Scientist: The target is the acyl carrier protein of Mycolicibacterium fluoranthenivorans: MSDTVKGMTATREEVLLAVRELIAERLEIPLAEVPPEAPLFELSGMDSLKLMHGMLLVEQRFGVTVDTNKAITVQTVQDLADLLLSSMEDN

The starting design is a 65-residue minibinder: MSKLSKKKERQLELAILLYKIVKRFLADNGKSIDEAVEKAKEAAEQLGIEFDEEEFKRRIESILN

Computed backbone of the complex, before any changes:
Amino acid sequence: MSDTVKGMTATREEVLLAVRELIAERLEIPLAEVPPEAPLFELSGMDSLKLMHGMLLVEQRFGVTVDTNKAITVQTVQDLADLLLSSMEDN
Amino acid sequence: MSKLSKKKERQLELAILLYKIVKRFLADNGKSIDEAVEKAKEAAEQLGIEFDEEEFKRRIESILN
């Protein structure tokens, strides 16, 4: 039924940029301060509540459900983007 | 592992628990937000992280809108 879900065609680069933009907006810091290699909890103002909220917002934007078994290994901005990409590969 | 690394692991764990609690709350259309708040508070206490109840509610309300 759901072979064509919005966000399923997003490229890795598109997802990474969207995640970086969302994080920068929510933390109110410049996009340049959210590079892919940045540890999430070293970003200015990041905490558990903000990350939770960000995961929900990203899910809404891309129409995905985050795999919480894989979420425990996320450390960087790139890791979060890759988690979302893996969630989009629901075949 | 360093103390800082373990602290970040607990913060990540809390974020994941909070996410699960909110997803369950959103899926159960008739449930009170107070129940989600109590579960979130318990999770934070078990992980030794201060929990801002009002910020949690505000962020859930933002998702609903």

How does it sit?

Colleague: Every structure and binding effect here comes from computation rather than measurement. The binder's first helix lays L12, A15, I16 and L18 across a largely hydrophobic surface that includes target F41, L51, M52 and I72. Binder K8 and K23 form salt bridges with target E42 and E59, respectively. From the third helix, F56, R59 and I63 cover the target helix around L49, H53 and L56.

Scientist: What happens with A15->L and Y19->H in the binder?

Colleague: The modelled interaction gets weaker. A15 sits against target S48 and L51, whereas leucine leaves S48 and spreads to F41, M52 and M55. Histidine keeps tyrosine's hydrogen bond to target E59 and adds one to T68, but loses L56 and V66. Either change could be responsible.

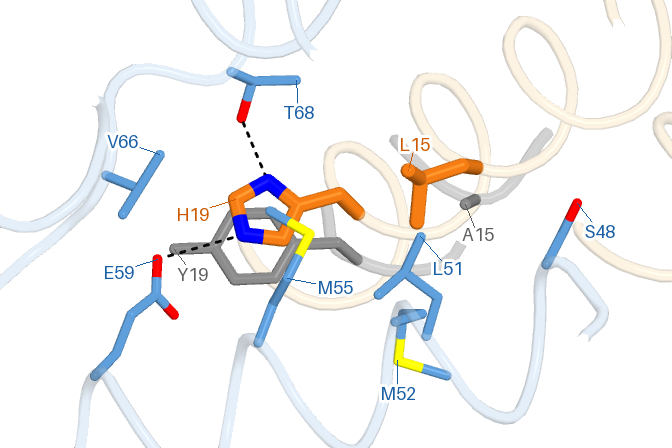
Y19->H and A15->L near target L51, M55 and E59, with old side chains gray, new ones orange and target residues blue. In every panel, a dashed line is a polar contact in that particular model; the text counts only contacts that most of the models share.

Scientist: And L18->H with E55->K?

Colleague: That mutant is a poorer predicted binder. K55 turns a like-charge pairing with target D47 into a salt bridge, but H18 loses target S48, and binder Q11 and Y19 lose backbone hydrogen bonds. A polar ring may be unwelcome beside the hydrophobic target L49 and M52.

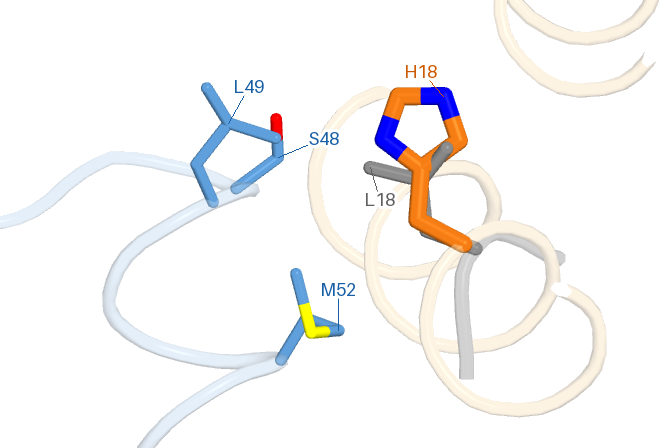
L18->H beside target S48, L49 and M52.

Scientist: What about L14->K and I63->L?

Colleague: The pair is predicted to be strongly deleterious. In the baseline, still the starting design, L14 touches target S48 and I63 rests on target H53, L56, L57 and Q60. The mutant cannot be placed reliably, so no new contacts explain the loss.

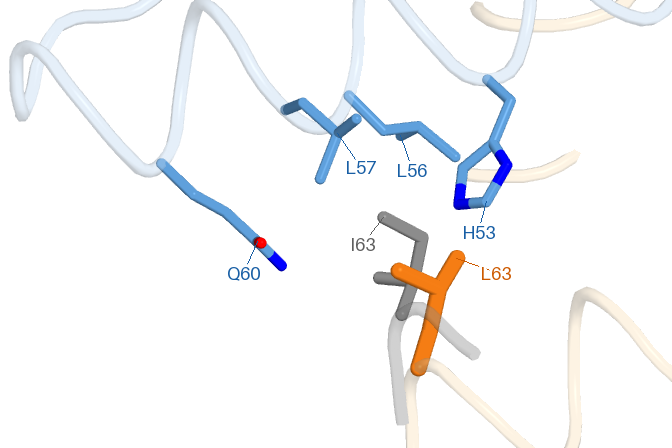
I63->L with target H53, L56, L57 and Q60.

Scientist: Suppose L14->K comes with L18->Y instead.

Colleague: The modelled interaction becomes much weaker. Both positions keep their partners, but binder R59 loses its hydrogen bond to target H53, and I63 leaves target L57. The bulkier tyrosine may disturb the third helix, though L14->K is common to both large losses.

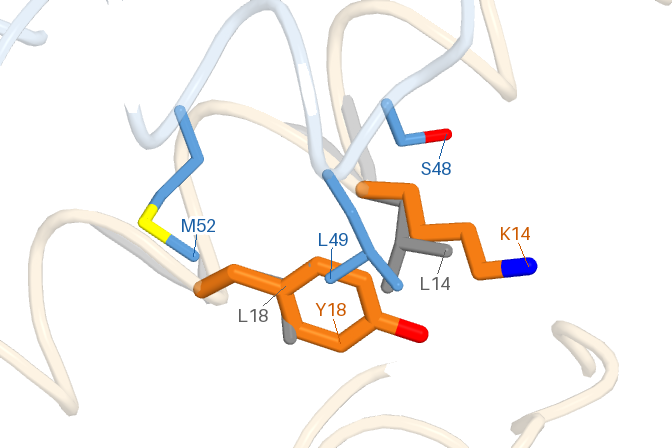
L18->Y and L14->K near target S48, L49 and M52.

Scientist: How do L18->S and K20->T fare?

Colleague: They give a poorer predicted binder. Serine keeps target M52 but no longer reaches S48 or L49, and threonine only grazes target T68, where lysine lay. Both shorter side chains appear to give up useful packing.

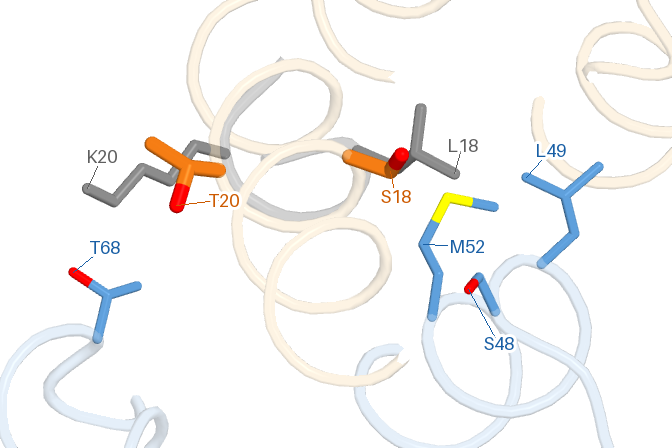
L18->S and K20->T with target S48, L49, M52 and T68.

Scientist: And A15->I together with Y19->F?

Colleague: This is a far poorer predicted binder, with no trustworthy bound arrangement. Phenylalanine lacks the hydroxyl for hydrogen bonding to target E59 and the V66 backbone, and branched isoleucine may crowd target S48 and L51. Both are only inferences from the baseline.

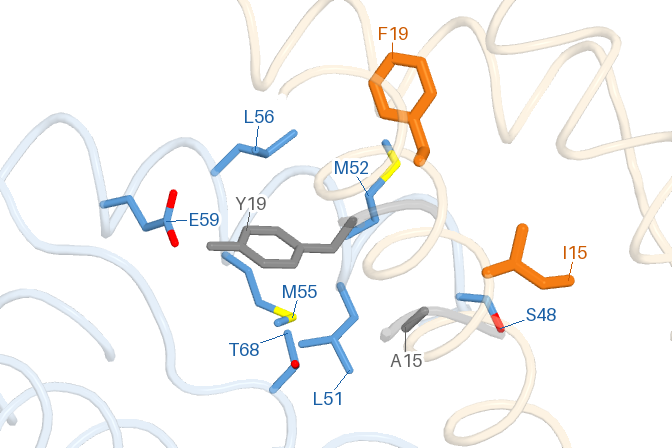
Y19->F and A15->I overlaid on the baseline pose, near target L51, M55 and E59.

Scientist: What do D52->E and E55->R do?

Colleague: They are predicted to be neutral, so neither is kept. Binder loop position 52 only brushes target L49 either way. R55 gains a salt bridge to target D47, but binder R59 and I63 lose packing on target K50 and L57, which may offset it.

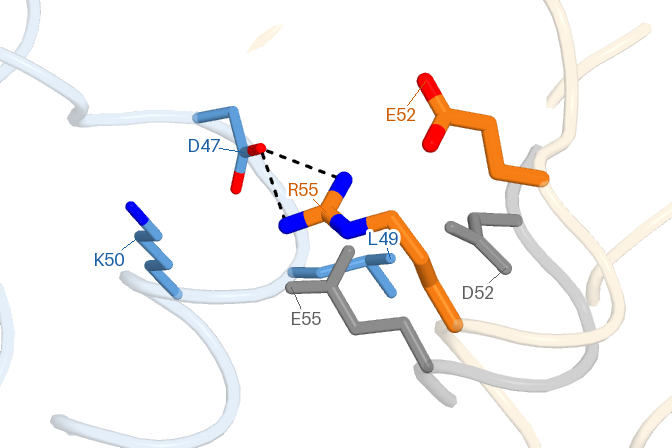
E55->R and D52->E near target D47, L49 and K50.

Scientist: What of L4->M, K8->Q, Q11->M and K23->R together?

Colleague: The modelled interaction gets stronger, and this mutant becomes the baseline. M4, in the binder's opening loop, reaches target Q75. M11 keeps target F41 and the backbone hydrogen bond to S48 while adding D47. Q8 stays on F41 without the bridge to target E42, and R23 trades target L56 and E59 for T65. Added packing may outweigh the lost salt bridges, but no single change can be credited.

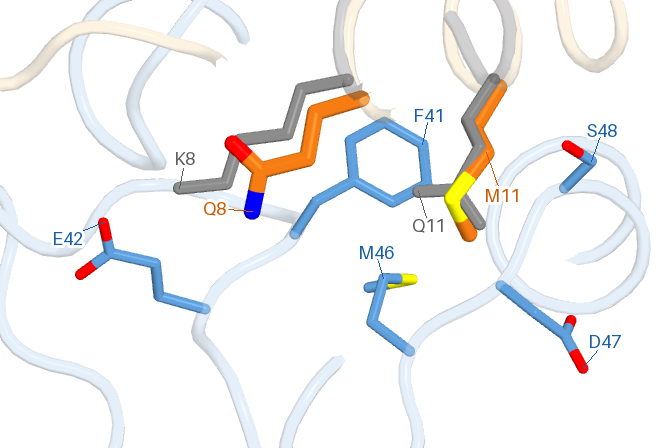
Q11->M and K8->Q beside target F41, E42, D47 and S48.

Scientist: How about Y19->S with I49->Y?

Colleague: That combination is predicted to be highly deleterious. Of tyrosine's broad contacts, serine keeps only target L56, and the hydrogen bonds vanish. Binder I49, in a loop, skims target S48, while Y49 finds no lasting partner. The cost could come from either site.

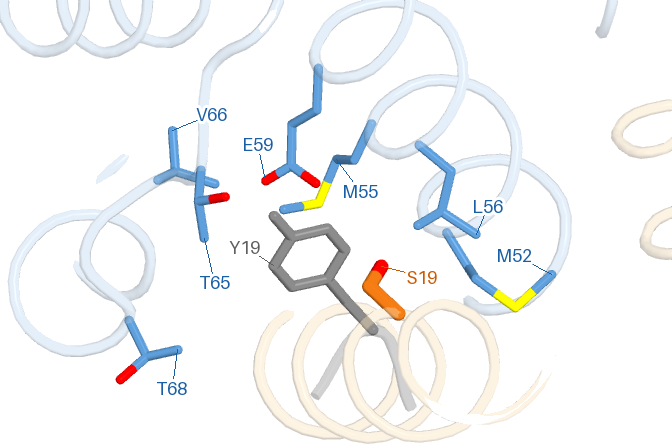
Y19->S among target M55, L56, E59, V66 and T68.

Scientist: And M11->Y with K20->T?

Colleague: The result is a poorer predicted binder. Y11 holds on to target F41 and S48 but loses D47, which flexible methionine may reach more easily. T20 again all but lets go of target T68.

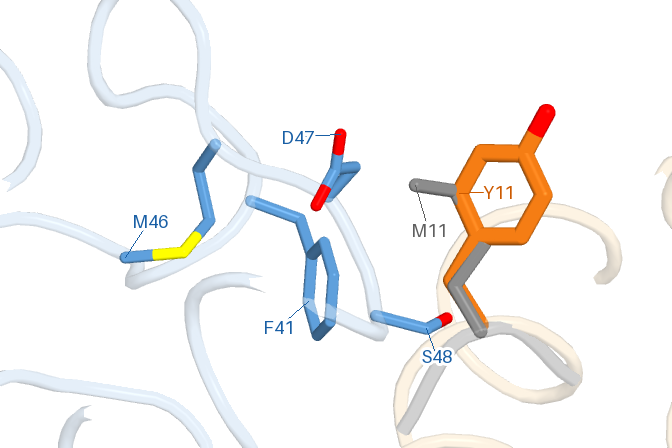
M11->Y near target F41, D47 and S48.

Scientist: What follows from Q8->R and M11->L?

Colleague: The modelled interaction is essentially unchanged, and the baseline stays. R8 restores the salt bridge to target E42, while L11 loses target D47 and binder M4 slips off target Q75. The gain and losses plausibly cancel.

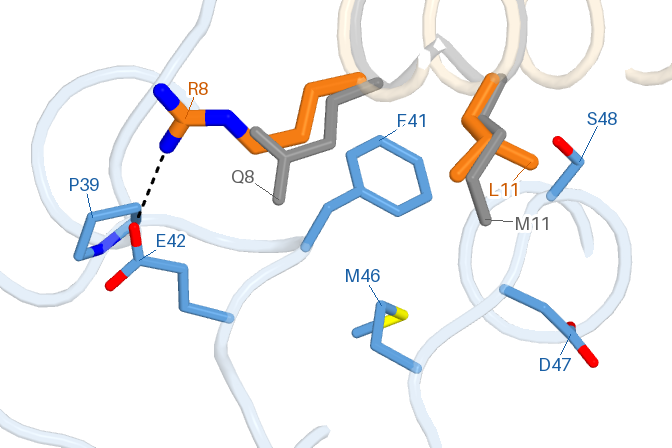
M11->L and Q8->R with target F41, E42 and D47.

Scientist: What about K3->I and Y19->A?

Colleague: Together they are predicted to be beneficial, and both enter the baseline. K3 hardly meets target Q75, whereas I3 nestles against P39 and Q75 and makes a backbone hydrogen bond to Q75. A19 keeps only target L56, and binder K20 leaves target T68. The new loop anchor may more than repay those losses. Tyrosine's network is dispensable here, so its loss alone may not explain the Y19->S mutant; serine's polarity or I49->Y could matter.

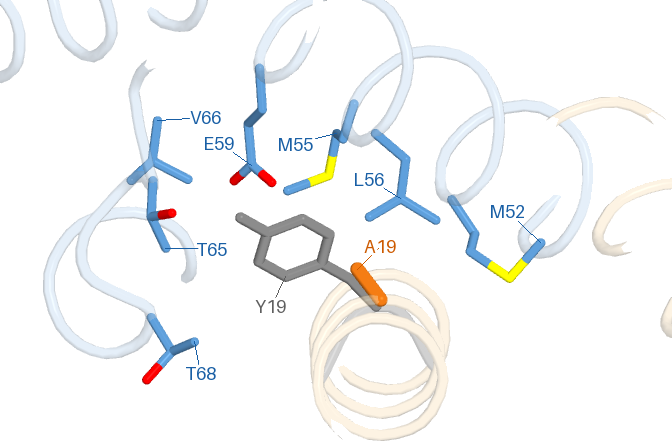
Y19->A among target M55, L56, E59, V66 and T68.

Scientist: How does A15->I do alongside V22->L?

Colleague: It makes a much poorer predicted binder, whose position on the target is uncertain. Baseline A15 lies against target S48 and L51, and V22 against target L56. Extra bulk at either could hold the helix away, and A15->I features in an earlier large loss too.

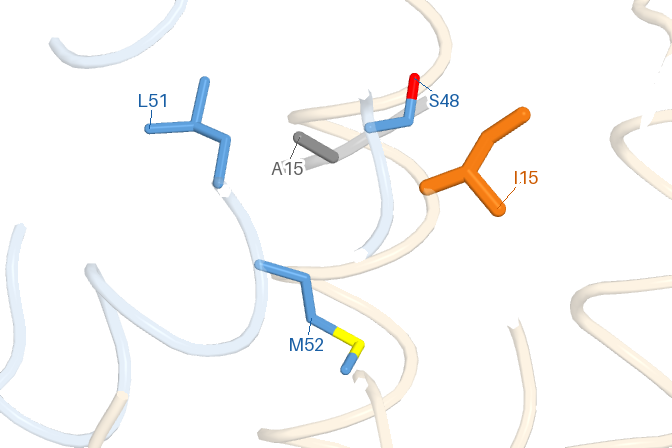
A15->I superimposed on the baseline pose, by target S48, L51 and M52.

Scientist: And I3->L with A15->W?

Colleague: The modelled interaction weakens sharply, and no dependable complex emerges. Tryptophan probably cannot fit where alanine meets target S48 and L51. Whether leucine could preserve the hold on target P39 and Q75 is unresolved.

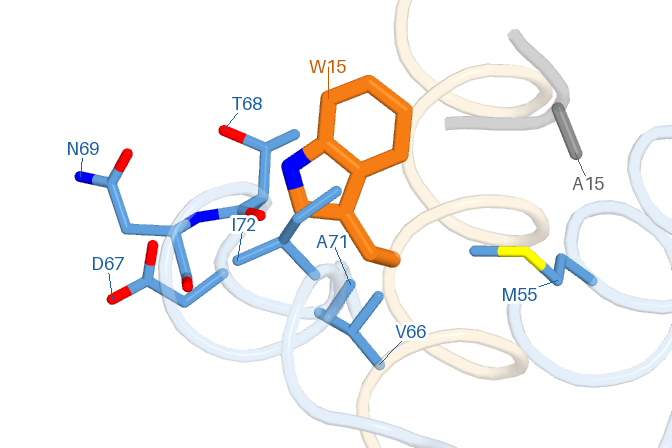
A15->W laid onto the baseline pose, near target M55, V66, T68 and I72.

Scientist: What do M4->L and Q8->R give?

Colleague: They are predicted to be deleterious. R8 bridges to target E42 again, but L4 loses methionine's faint contacts with target F41, V74 and Q75, and binder I3 loses both its packing and its hydrogen bond. That suggests the loop anchor is worth more than the salt bridge.

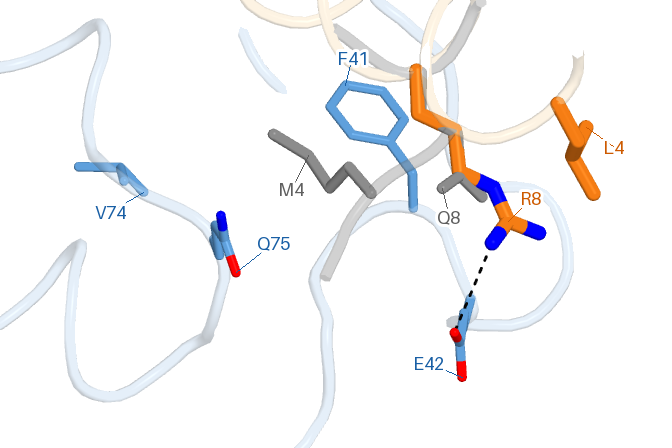
Q8->R and M4->L with target F41, E42, V74 and Q75.

Scientist: How about L14->N and A15->R?

Colleague: This mutant is a far poorer predicted binder, lacking a credible docked position. Both original side chains are nonpolar and touch target S48. Arginine would probably force bulk and charge against target L51, and asparagine tends to destabilize helices.

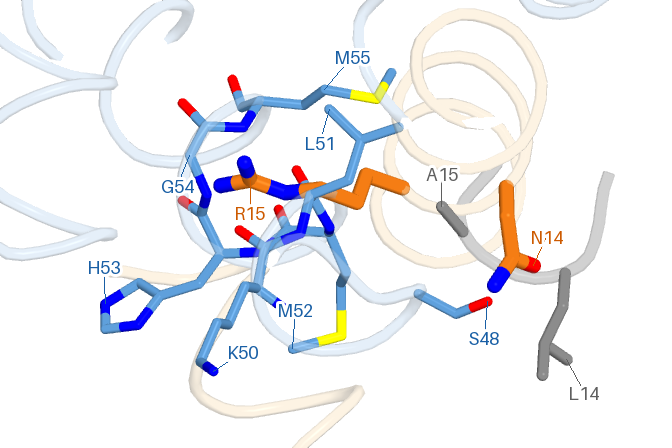
L14->N and A15->R overlaid on the baseline pose, near target S48, L51 and M52.

Scientist: And M1->S with E13->K?

Colleague: That is a better predicted binder, and both changes are kept. Binder residue 1 still only grazes target Q75, and K13 lies against target I72 as glutamate does, so the contacts do not explain the gain. A more positive binder might suit this acidic target.

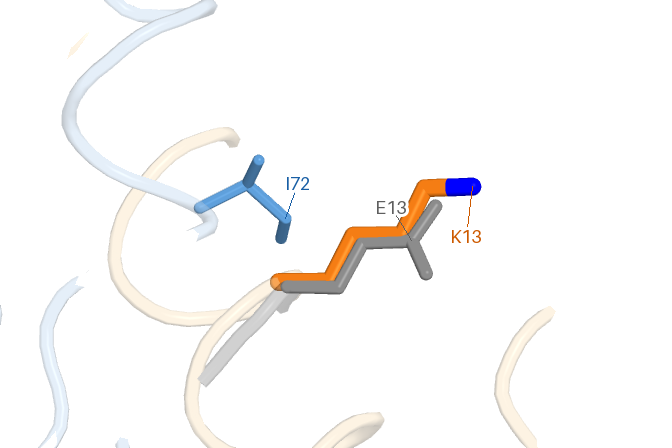
E13->K beside target I72.

Scientist: Which design comes out best overall?

Colleague: This latest baseline, a far better predicted binder than the start, with a confidently modelled interface. It carries M1->S, K3->I, L4->M, K8->Q, Q11->M, E13->K, Y19->A and K23->R: SSIMSKKQERMLKLAILLAKIVRRFLADNGKSIDEAVEKAKEAAEQLGIEFDEEEFKRRIESILN

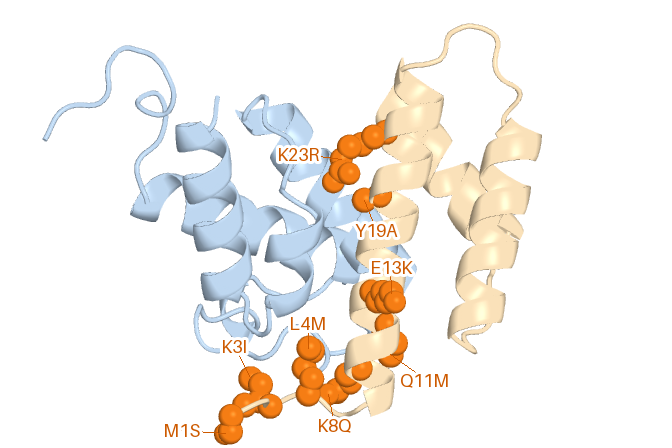
The whole final complex, with the target pale blue, the binder pale orange and side chains that differ from the start as orange spheres.

Scientist: So what does this target want from a binder?

Colleague: The predictions favor a mostly hydrophobic first helix anchored by the loop before it. That means isoleucine at binder position 3 against target P39 and Q75, methionine at 11 across target F41 and D47, L12 and I16 around target I72, and leucine at 18 on target L49 and M52. Alanine suffices at 19 with that anchor present, joining V22 on target L56, and R23 pairs with target E59 in the final model. From the third helix, F56, R59 and I63 cover target L49, M52, H53 and L56.

They also favor keeping binder position 15 small, since every mutant that enlarges it fares worse, and avoiding polar replacements for L14 or L18. Added salt bridges to target E42 or D47 bring no net predicted gain in these mutants. Because the changes always come in groups, these preferences are inferences, but they point to close nonpolar packing and an undisturbed loop anchor ahead of extra charge pairs.